User: The target is large ribosomal subunit protein uL30 from a Thermoproteota archaeon.

Target sequence: MEGNSSDSKVMAVVRIRGIIDARPEVRTTMEMLHLKRKFRATIISNEPAHLGMLSRIKDYSTFGEIDLNTLILLLRKRGELKDGGRLTDEWLAENTEFKGIDELAKAIINGKIKFHKISWLKPYFRLKPPRKGFKRSTKRAWKDKGELGYRGSDINELLRRMI

Starting binder: QEFDEEMRKLMNKVMDLRPALEKNPESTELLNQLKDVLNSKEFKDILKKYPKDSSQYQFAYGMYKANSGFVEKVEKALQ

Backbone model:
Amino acid sequence: MEGNSSDSKVMAVVRIRGIIDARPEVRTTMEMLHLKRKFRATIISNEPAHLGMLSRIKDYSTFGEIDLNTLILLLRKRGELKDGGRLTDEWLAENTEFKGIDELAKAIINGKIKFHKISWLKPYFRLKPPRKGFKRSTKRAWKDKGELGYRGSDINELLRRMI
Amino acid sequence: QEFDEEMRKLMNKVMDLRPALEKNPESTELLNQLKDVLNSKEFKDILKKYPKDSSQYQFAYGMYKANSGFVEKVEKALQ
């Protein structure tokens, strides 16, 4: 039974291009989203302010509705504590109200807690380049047979290849 | 699946037009293209299809609000 990303209240955003030629507003927006390097990802809410930011960075990033199973994997494999170290079930059970990563992921995906507001967690993920590379151009939008911009639930397949 | 693909196409079209209009705010052509997309049947159908608490609805409606606000700003500046 496949996950249904339509129940997600959050978007995953992945930076996939360098921004050396980008306009200043793109650079500022990437900093505000904690996407200071290529192949970083973050999780944002579907509110108008954040969605307006996506329009500014669409030519350097890709984004879509992350599902619960992908978010669990992302947190387990790439979650980093601000003080250093990996995010683990044991750490969460000992130091927070969460019993483990599954519970944390559910809270994030349901909008109960905002990823950027979690004081002990880095507000971004460091990802690998995708296995098998990019299948499309990194200089064209998804709608034009490229990798950039909004890709809906297809973000989950990309993330899994980058974890 | 059909609506998911239409959703992706529509959102990316809005996100193509918005920066183009920011770069050339005097372009009535770009302004009208953005207004046409925001007011299109396809946009209305997407907002009707998805439950209001879904990620797709929240994304689409958020894009609608952000860009409608921008259109109003540009129209006011062109008077």
């Amino acid at each position: 039974m496949e996950g249904n990303s339509s129940d997600s209240k959050v978007m995953a955003v992945v930076r996939i291009r360098g921004i050396i030629d980008a306009r200043p507003e793109v650079r500022t927006t990437m900093e505000m989203l904690h996407l200071k390097r290529k192949f970083r990802a973050t999780i944002i809410s579907n509110e108008p302010a954040h969605l307006g930011m996506l329009s500014r960075i669409k030519d350097y990033s890709t984004f879509g509705e992350i599902d619960l199973n992908t978010l669990i994997l992302l947190l387990r494999k790439r979650g980093e504590l601000k003080d250093g170290g990996r995010l683990t079930d044991e750490w969460l059970a000992e130091n927070t109200e969460f019993k483990g990563i599954d519970e944390l992921a559910k809270a994030i995906i349901n909008g109960k807690i905002k990823f950027h507001k979690i004081s002990w967690l880095k507000p971004y993920f460091r990802l690998k380049p995708p296995r098998k590379g990019f299948k499309r151009s990194t200089k064209r939008a998804w709608k034009d047979k490229g990798e950039l911009g909004y890709r809906g639930s297809d973000i989950n397949e990309l993330l899994r290849r980058m974890i | 699946q059909e609506f998911d693909e239409e959703m992706r196409k529509l959102m990316n079209k809005v996100m193509d037009l918005r920066p183009a209009l920011e770069k050339n705010p005097e372009s009535t052509e770009l302004l009208n293209q953005l207004k046409d997309v925001l007011n299109s049947k396809e946009f209305k159908d997407i907002l009707k299809k998805y439950p209001k608490d879904s990620s797709q609805y929240q994304f689409a409606y958020g894009m609608y609000k952000a860009n409608s606000g921008f259109v109003e700003k540009v129209e006011k500046a062109l008077q």

Reply: All structures and outcomes here are computed rather than measured, with each effect drawn from comparing predicted interfaces.

User: What does P19V do? The binder's Pro19, in helix 1, touches target Lys58.

Reply: It gives a large predicted gain and becomes the current lead. Val19 rests against target Ser55 instead. Removing proline probably also helps the helix by restoring a backbone hydrogen bond.

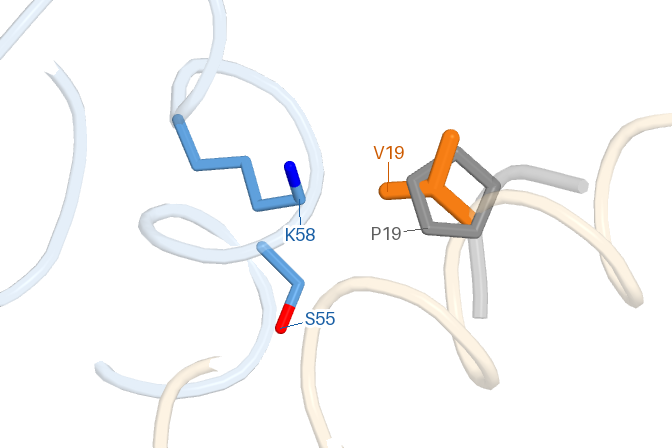
P19V with target Ser55 and Lys58, showing the old side chain in gray, the new in orange and target residues in blue. These views use one predicted model apiece and draw its polar contacts as dashes; only those that persist from model to model count as bonds in the text.

User: And K23R+S55G+A66Y? Binder Lys23 touches target Arg23, while in helix 4 binder Ser55 meets target Ser8 and Glu65, and binder Ala66 meets target Pro48.

Reply: A predicted gain makes this the current lead. The new arginine still touches target Arg23 despite their like charges, and Gly55 forms a backbone hydrogen bond with target Ser8. Tyr66 covers target Pro48, Leu51 and Gly52. That broader coverage may help, but no substitution is isolated.

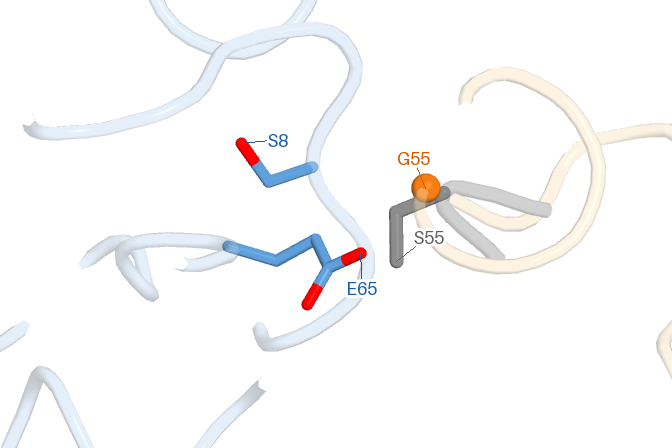
S55G with target Ser8 and Glu65.

User: What about M7Q+M15H? In helix 1, Met7 touches target Tyr150, and Met15 touches target Ser55, Lys58 and Phe63.

Reply: The predicted loss is large, and no reliable binding arrangement emerges. Both methionines meet aromatic rings, which probably suit these polar replacements less well.

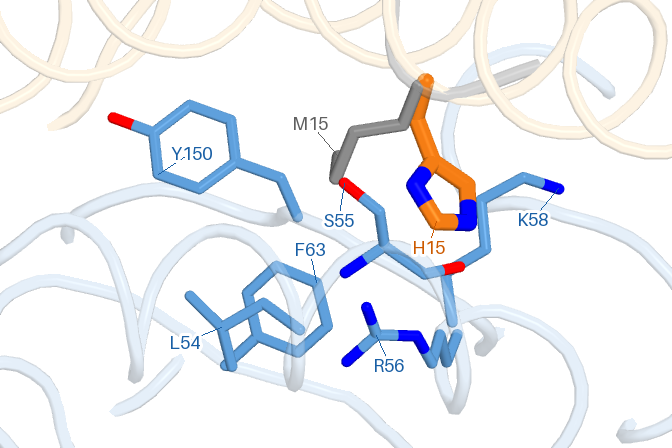
M15H overlaid on the lead's structure, with target Leu54, Ser55, Lys58, Phe63 and Tyr150.

User: Next is R8E+D16I. Binder Arg8 contacts target Trp142, Tyr150 and Arg151 and forms a salt bridge with Asp154. Binder Asp16 pairs with target Lys58 and Lys143.

Reply: This brings a large predicted loss, leaving the binder's position uncertain. Glu8 may repel target Asp154, and isoleucine cannot form salt bridges.

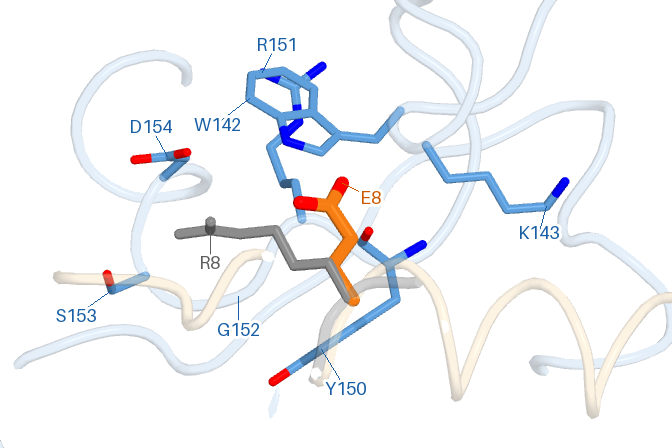
R8E overlaid on the lead's structure, with target Trp142, Tyr150, Arg151 and Asp154.

User: How about Q58R+F70L in helix 4? Gln58 touches target Lys9, and Phe70 has no consistent target partner.

Reply: The prediction is essentially unchanged, so the current lead stays. Arg58 still touches target Lys9 and Leu70 finds no lasting contact, suggesting that both positions have some freedom.

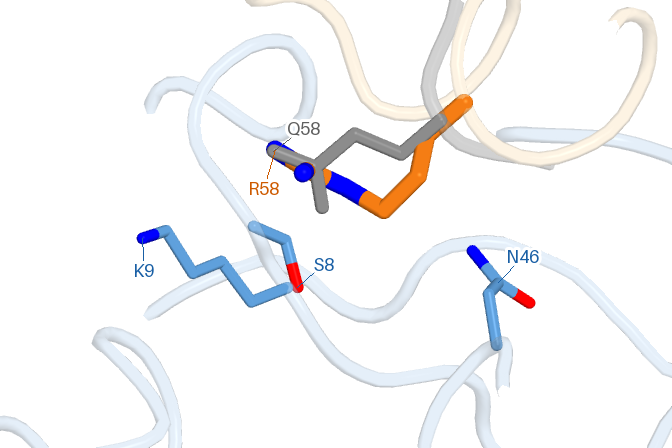
Q58R with target Ser8, Lys9 and Asn46.

User: And M11I+M15Q? Binder Met11 lies against target Tyr150, and binder Met15 against target Ser55, Lys58 and Phe63.

Reply: The result is a predicted loss. Ile11 keeps its contact, but Gln15 misses target Phe63. The binder moves, and its Asn12 trades target Lys143 and Tyr150 for Lys58. Losing a hydrophobic anchor at position 15 could explain this.

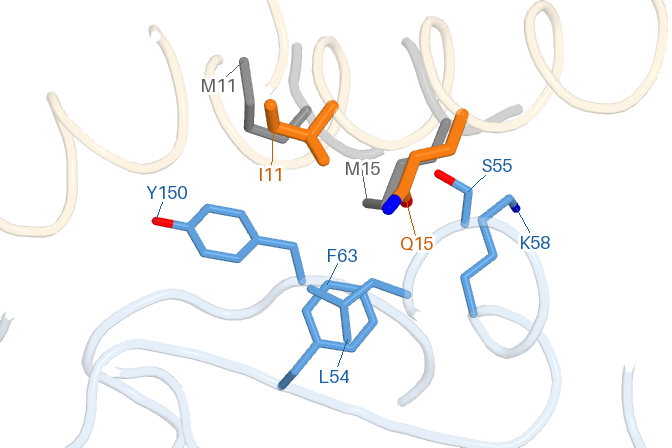
M15Q and M11I with target Ser55, Lys58, Phe63 and Tyr150.

User: What does R18Q+K65Q do? Neither binder residue, in helices 1 and 4 respectively, holds a lasting target contact.

Reply: It earns a predicted gain and becomes the current lead. Gln18 hydrogen-bonds to target Ser55 and the Gly52 backbone, Gln65 touches target Pro48, and binder Tyr66 adds a hydrogen bond to target Arg56. Neutral amides may suit this surface, with its nearby arginine, better than positive charges.

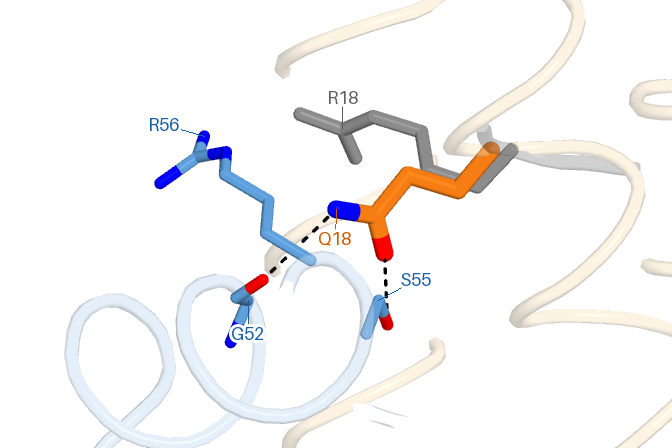
R18Q with target Gly52, Ser55 and Arg56.

User: Next, N12Y+G55H+F59N? Binder Asn12 touches target Lys143 and bonds to the Tyr150 backbone, and binder Gly55 bonds to target Ser8. Phe59, in helix 4, meets target Met11, Leu51 and Tyr150.

Reply: A large predicted loss follows, with no dependable placement. Asparagine probably suits that hydrophobic patch poorly, though added bulk at positions 12 and 55 could also interfere.

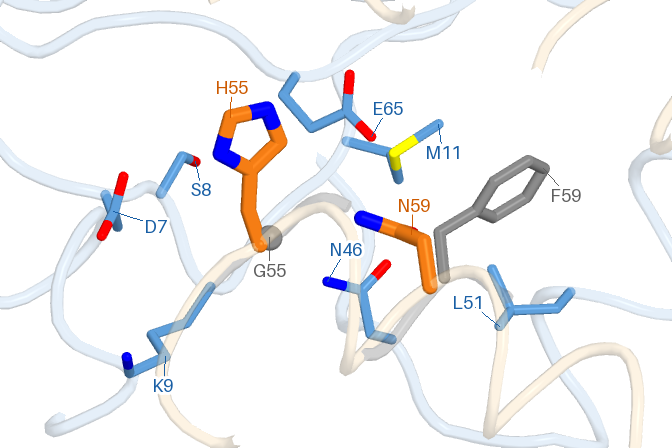
F59N and G55H overlaid on the lead's structure, with target Ser8, Met11, Leu51 and Glu65.

User: And R8Q+M15Q+Y66Q? Binder Arg8 pairs with target Asp154, Met15 reaches target Phe63, and Tyr66 spans target Pro48, Ala49, Gly52 and Arg56.

Reply: Here the predicted loss is large, and the complex is too uncertain to read contacts from. Giving up a charge and two broad packing surfaces together is the likely cost.

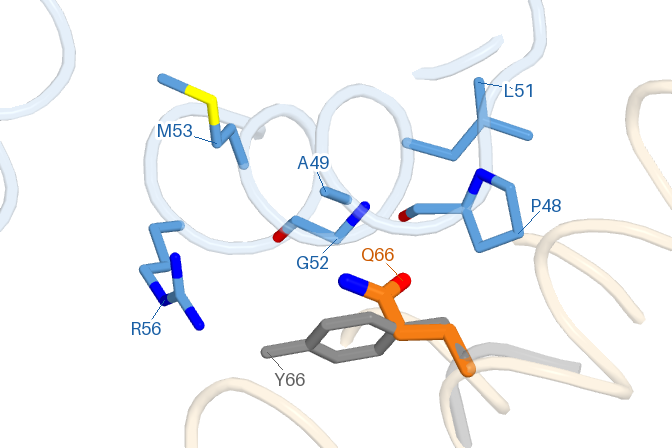
Y66Q overlaid on the lead's structure, with target Pro48, Ala49, Gly52 and Arg56.

User: What about F59M+Q65T? Binder Phe59 touches target Met11, Leu51 and Tyr150, and binder Gln65 touches target Pro48.

Reply: The prediction barely moves, and the current lead stays. Both replacements keep those partners. Long, flexible methionine apparently can stand in for the ring.

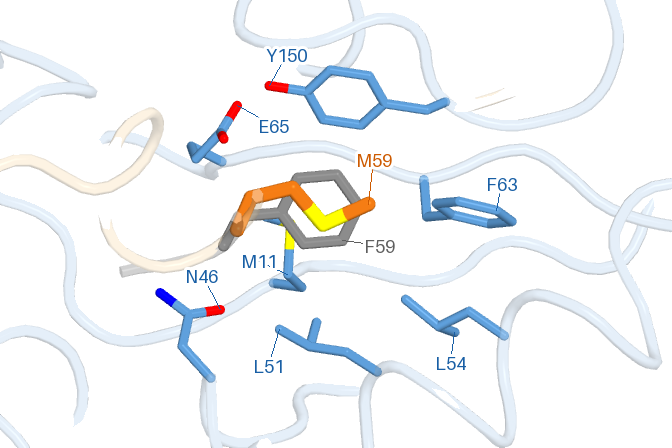
F59M with target Met11, Leu51 and Tyr150.

User: How does Q18M+E22Q+F59K fare? Binder Gln18 bonds to target Gly52 and Ser55, Glu22 forms a salt bridge with target Arg56, and Phe59 covers the patch around target Met11.

Reply: It takes a large predicted loss, with no trustworthy docking. Burying lysine's charge is probably costly, and the other substitutions remove hydrogen-bonding and charge partners.

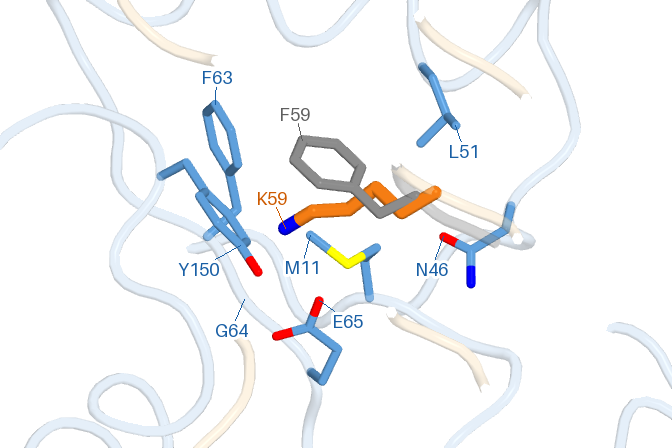
F59K overlaid on the lead's structure, with target Met11, Leu51 and Tyr150.

User: And R8H+M63I? Binder Arg8 touches target Tyr150, bonds to the Arg151 backbone and pairs with Asp154. Met63, in helix 4, touches target Leu51.

Reply: This is a predicted gain and the new current lead. His8 stays against target Tyr150 and Arg151 without the hydrogen bond or salt bridge, so neither seems essential. Ile63 keeps target Leu51. Binder Phe3 now reaches target Trp142 and Lys143, and binder Met15 adds target Leu54, perhaps reflecting a closer overall fit.

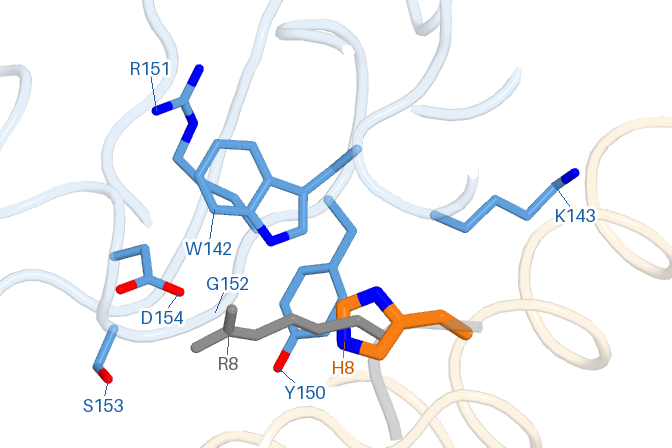
R8H with target Trp142, Tyr150, Arg151 and Asp154.

User: What about Q65K+Y66M? Both binder residues touch target Pro48, and Tyr66 also meets target Ala49, Gly52 and Arg56.

Reply: The pair causes a large predicted loss. Lys65 has no lasting contact, while Met66 keeps only target Pro48 and Gly52. Tyrosine's broad ring and hydrogen-bonding hydroxyl are plausibly both missed.

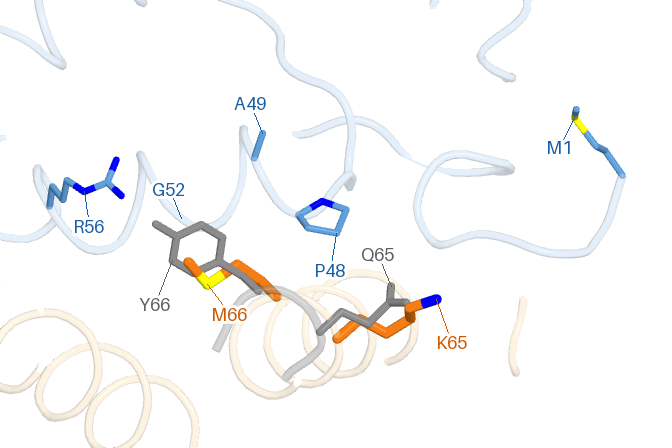
Y66M and Q65K with target Pro48, Ala49, Gly52 and Arg56.

User: Next is R23L+F59L+Q65H. Binder Arg23 touches target Arg23 and pairs with Glu25. Binder Phe59 now meets target Met11, Phe63 and Tyr150, and binder Gln65 meets target Pro48.

Reply: The predicted loss is large, and the binder shifts. Leu23 loses the salt bridge, Leu59 trades target Phe63 for Leu51, and His65 keeps target Pro48. Binder Phe3 also leaves target Trp142 and Lys143, so the cost may be spread across the interface.

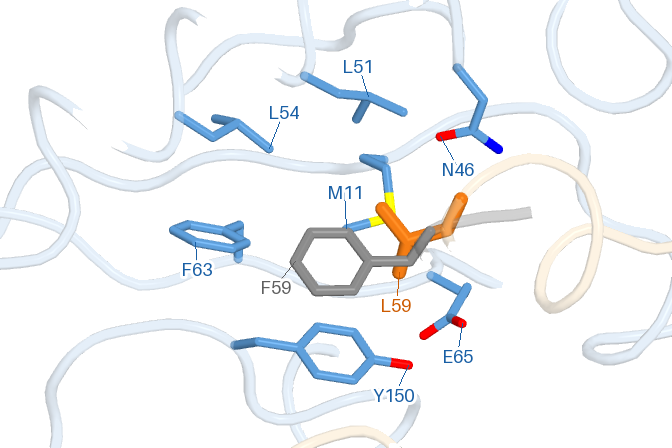
F59L with target Met11, Leu51, Phe63 and Tyr150.

User: And Q18K+F59L? Binder Gln18 bonds to target Gly52 and Ser55, and binder Phe59 touches target Met11, Phe63 and Tyr150.

Reply: Again the binder is displaced, with a large predicted loss. Lys18 keeps only the bond to target Ser55 and may repel target Arg56. Leu59 finds other neighbors but again misses target Phe63. Leucine may be too short, though it is never tested alone.

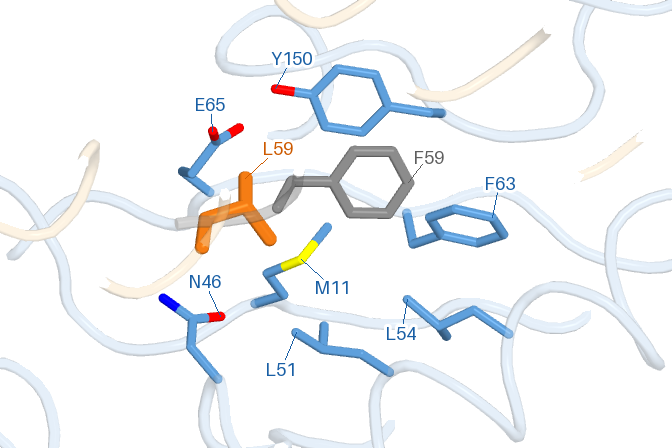
F59L with target Met11, Asn46, Leu51, Phe63, Glu65 and Tyr150.

User: What does M15H+E22M+Y66M do? Binder Met15 contacts target Leu54, Ser55, Lys58 and Phe63. Binder Glu22 and Tyr66 both engage target Arg56, with Tyr66 also covering Pro48 to Gly52.

Reply: It produces a large predicted loss and no credible binding arrangement. Removing both partners of target Arg56 while making position 15 polar probably weakens several anchors at once.

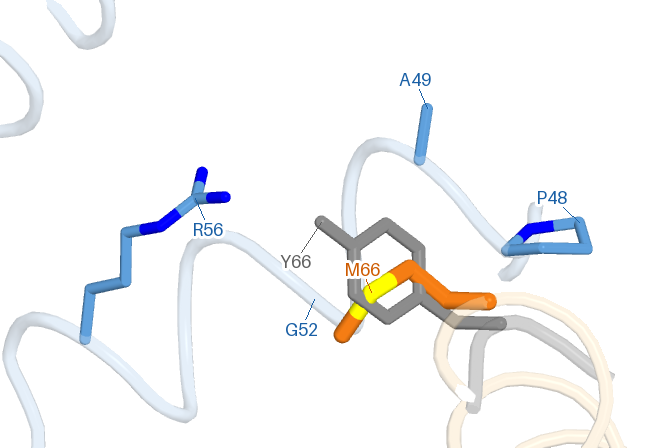
Y66M overlaid on the lead's structure, with target Pro48, Ala49, Gly52 and Arg56.

User: And D16E+Q18Y? Binder Asp16 pairs with target Lys58, and binder Gln18 bonds to target Gly52 and Ser55.

Reply: These give a large predicted loss. Glu16 keeps the salt bridge, while Tyr18 touches target Ser55 and bonds to Arg56, giving up glutamine's two hydrogen bonds. Its bulk may disturb nearby packing, since binder Met15 loses target Leu54, but the contacts do not fully explain so steep a drop.

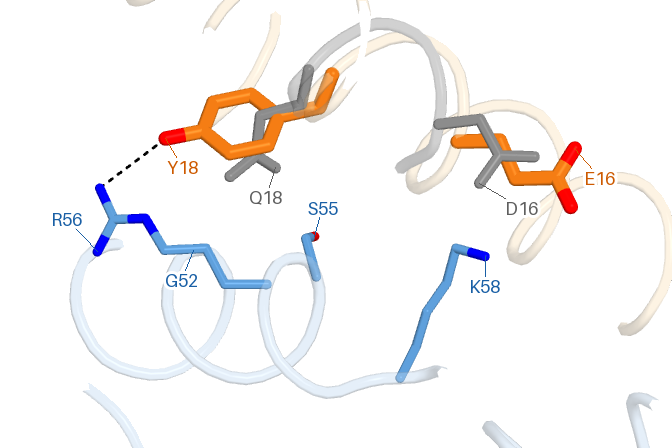
Q18Y and D16E with target Gly52, Ser55, Arg56 and Lys58.

User: Which design is best overall, and what does this target want?

Reply: The R8H+M63I mutant is best. It also carries P19V, K23R+S55G+A66Y and R18Q+K65Q, for a large predicted gain over the start and a confidently modelled interface.

Final binder: QEFDEEMHKLMNKVMDLQVALERNPESTELLNQLKDVLNSKEFKDILKKYPKDSGQYQFAYGIYQYNSGFVEKVEKALQ

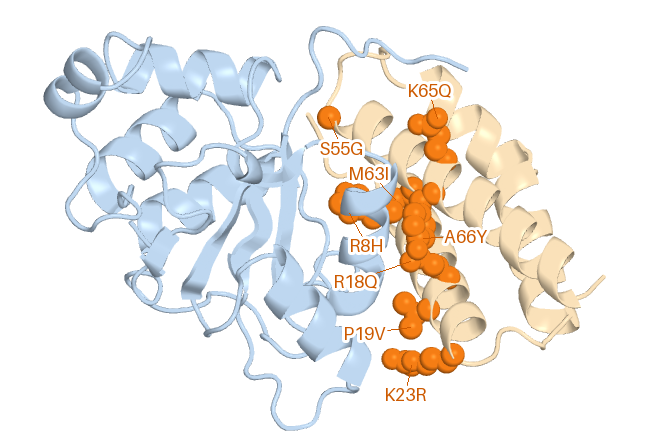
The final complex, with the target in pale blue, the binder in pale orange and side chains that differ from the start as orange spheres.

The predictions favor hydrophobic anchors on binder helices 1 and 4: methionine at 15 against target Leu54 and Phe63, phenylalanine or methionine at 59 against target Met11 and Tyr150, and tyrosine at 66 reaching from target Pro48 to Arg56. Binder Met7 and His8 help cover target Tyr150, and Ile63 meets target Leu51.

Around these, they favor glutamine at binder position 18 for target Gly52 and Ser55, valine at 19, and glutamine or threonine at 65. Binder Asp16, Glu22 and Arg23 complement target Lys58, Arg56 and Glu25, respectively.

They disfavor proline at 19, polar residues at 15 or 59, leucine at 59, lysine or tyrosine at 18, and losing the ring at 66. Only P19V is tested alone, so the other preferences are inferred from combined substitutions.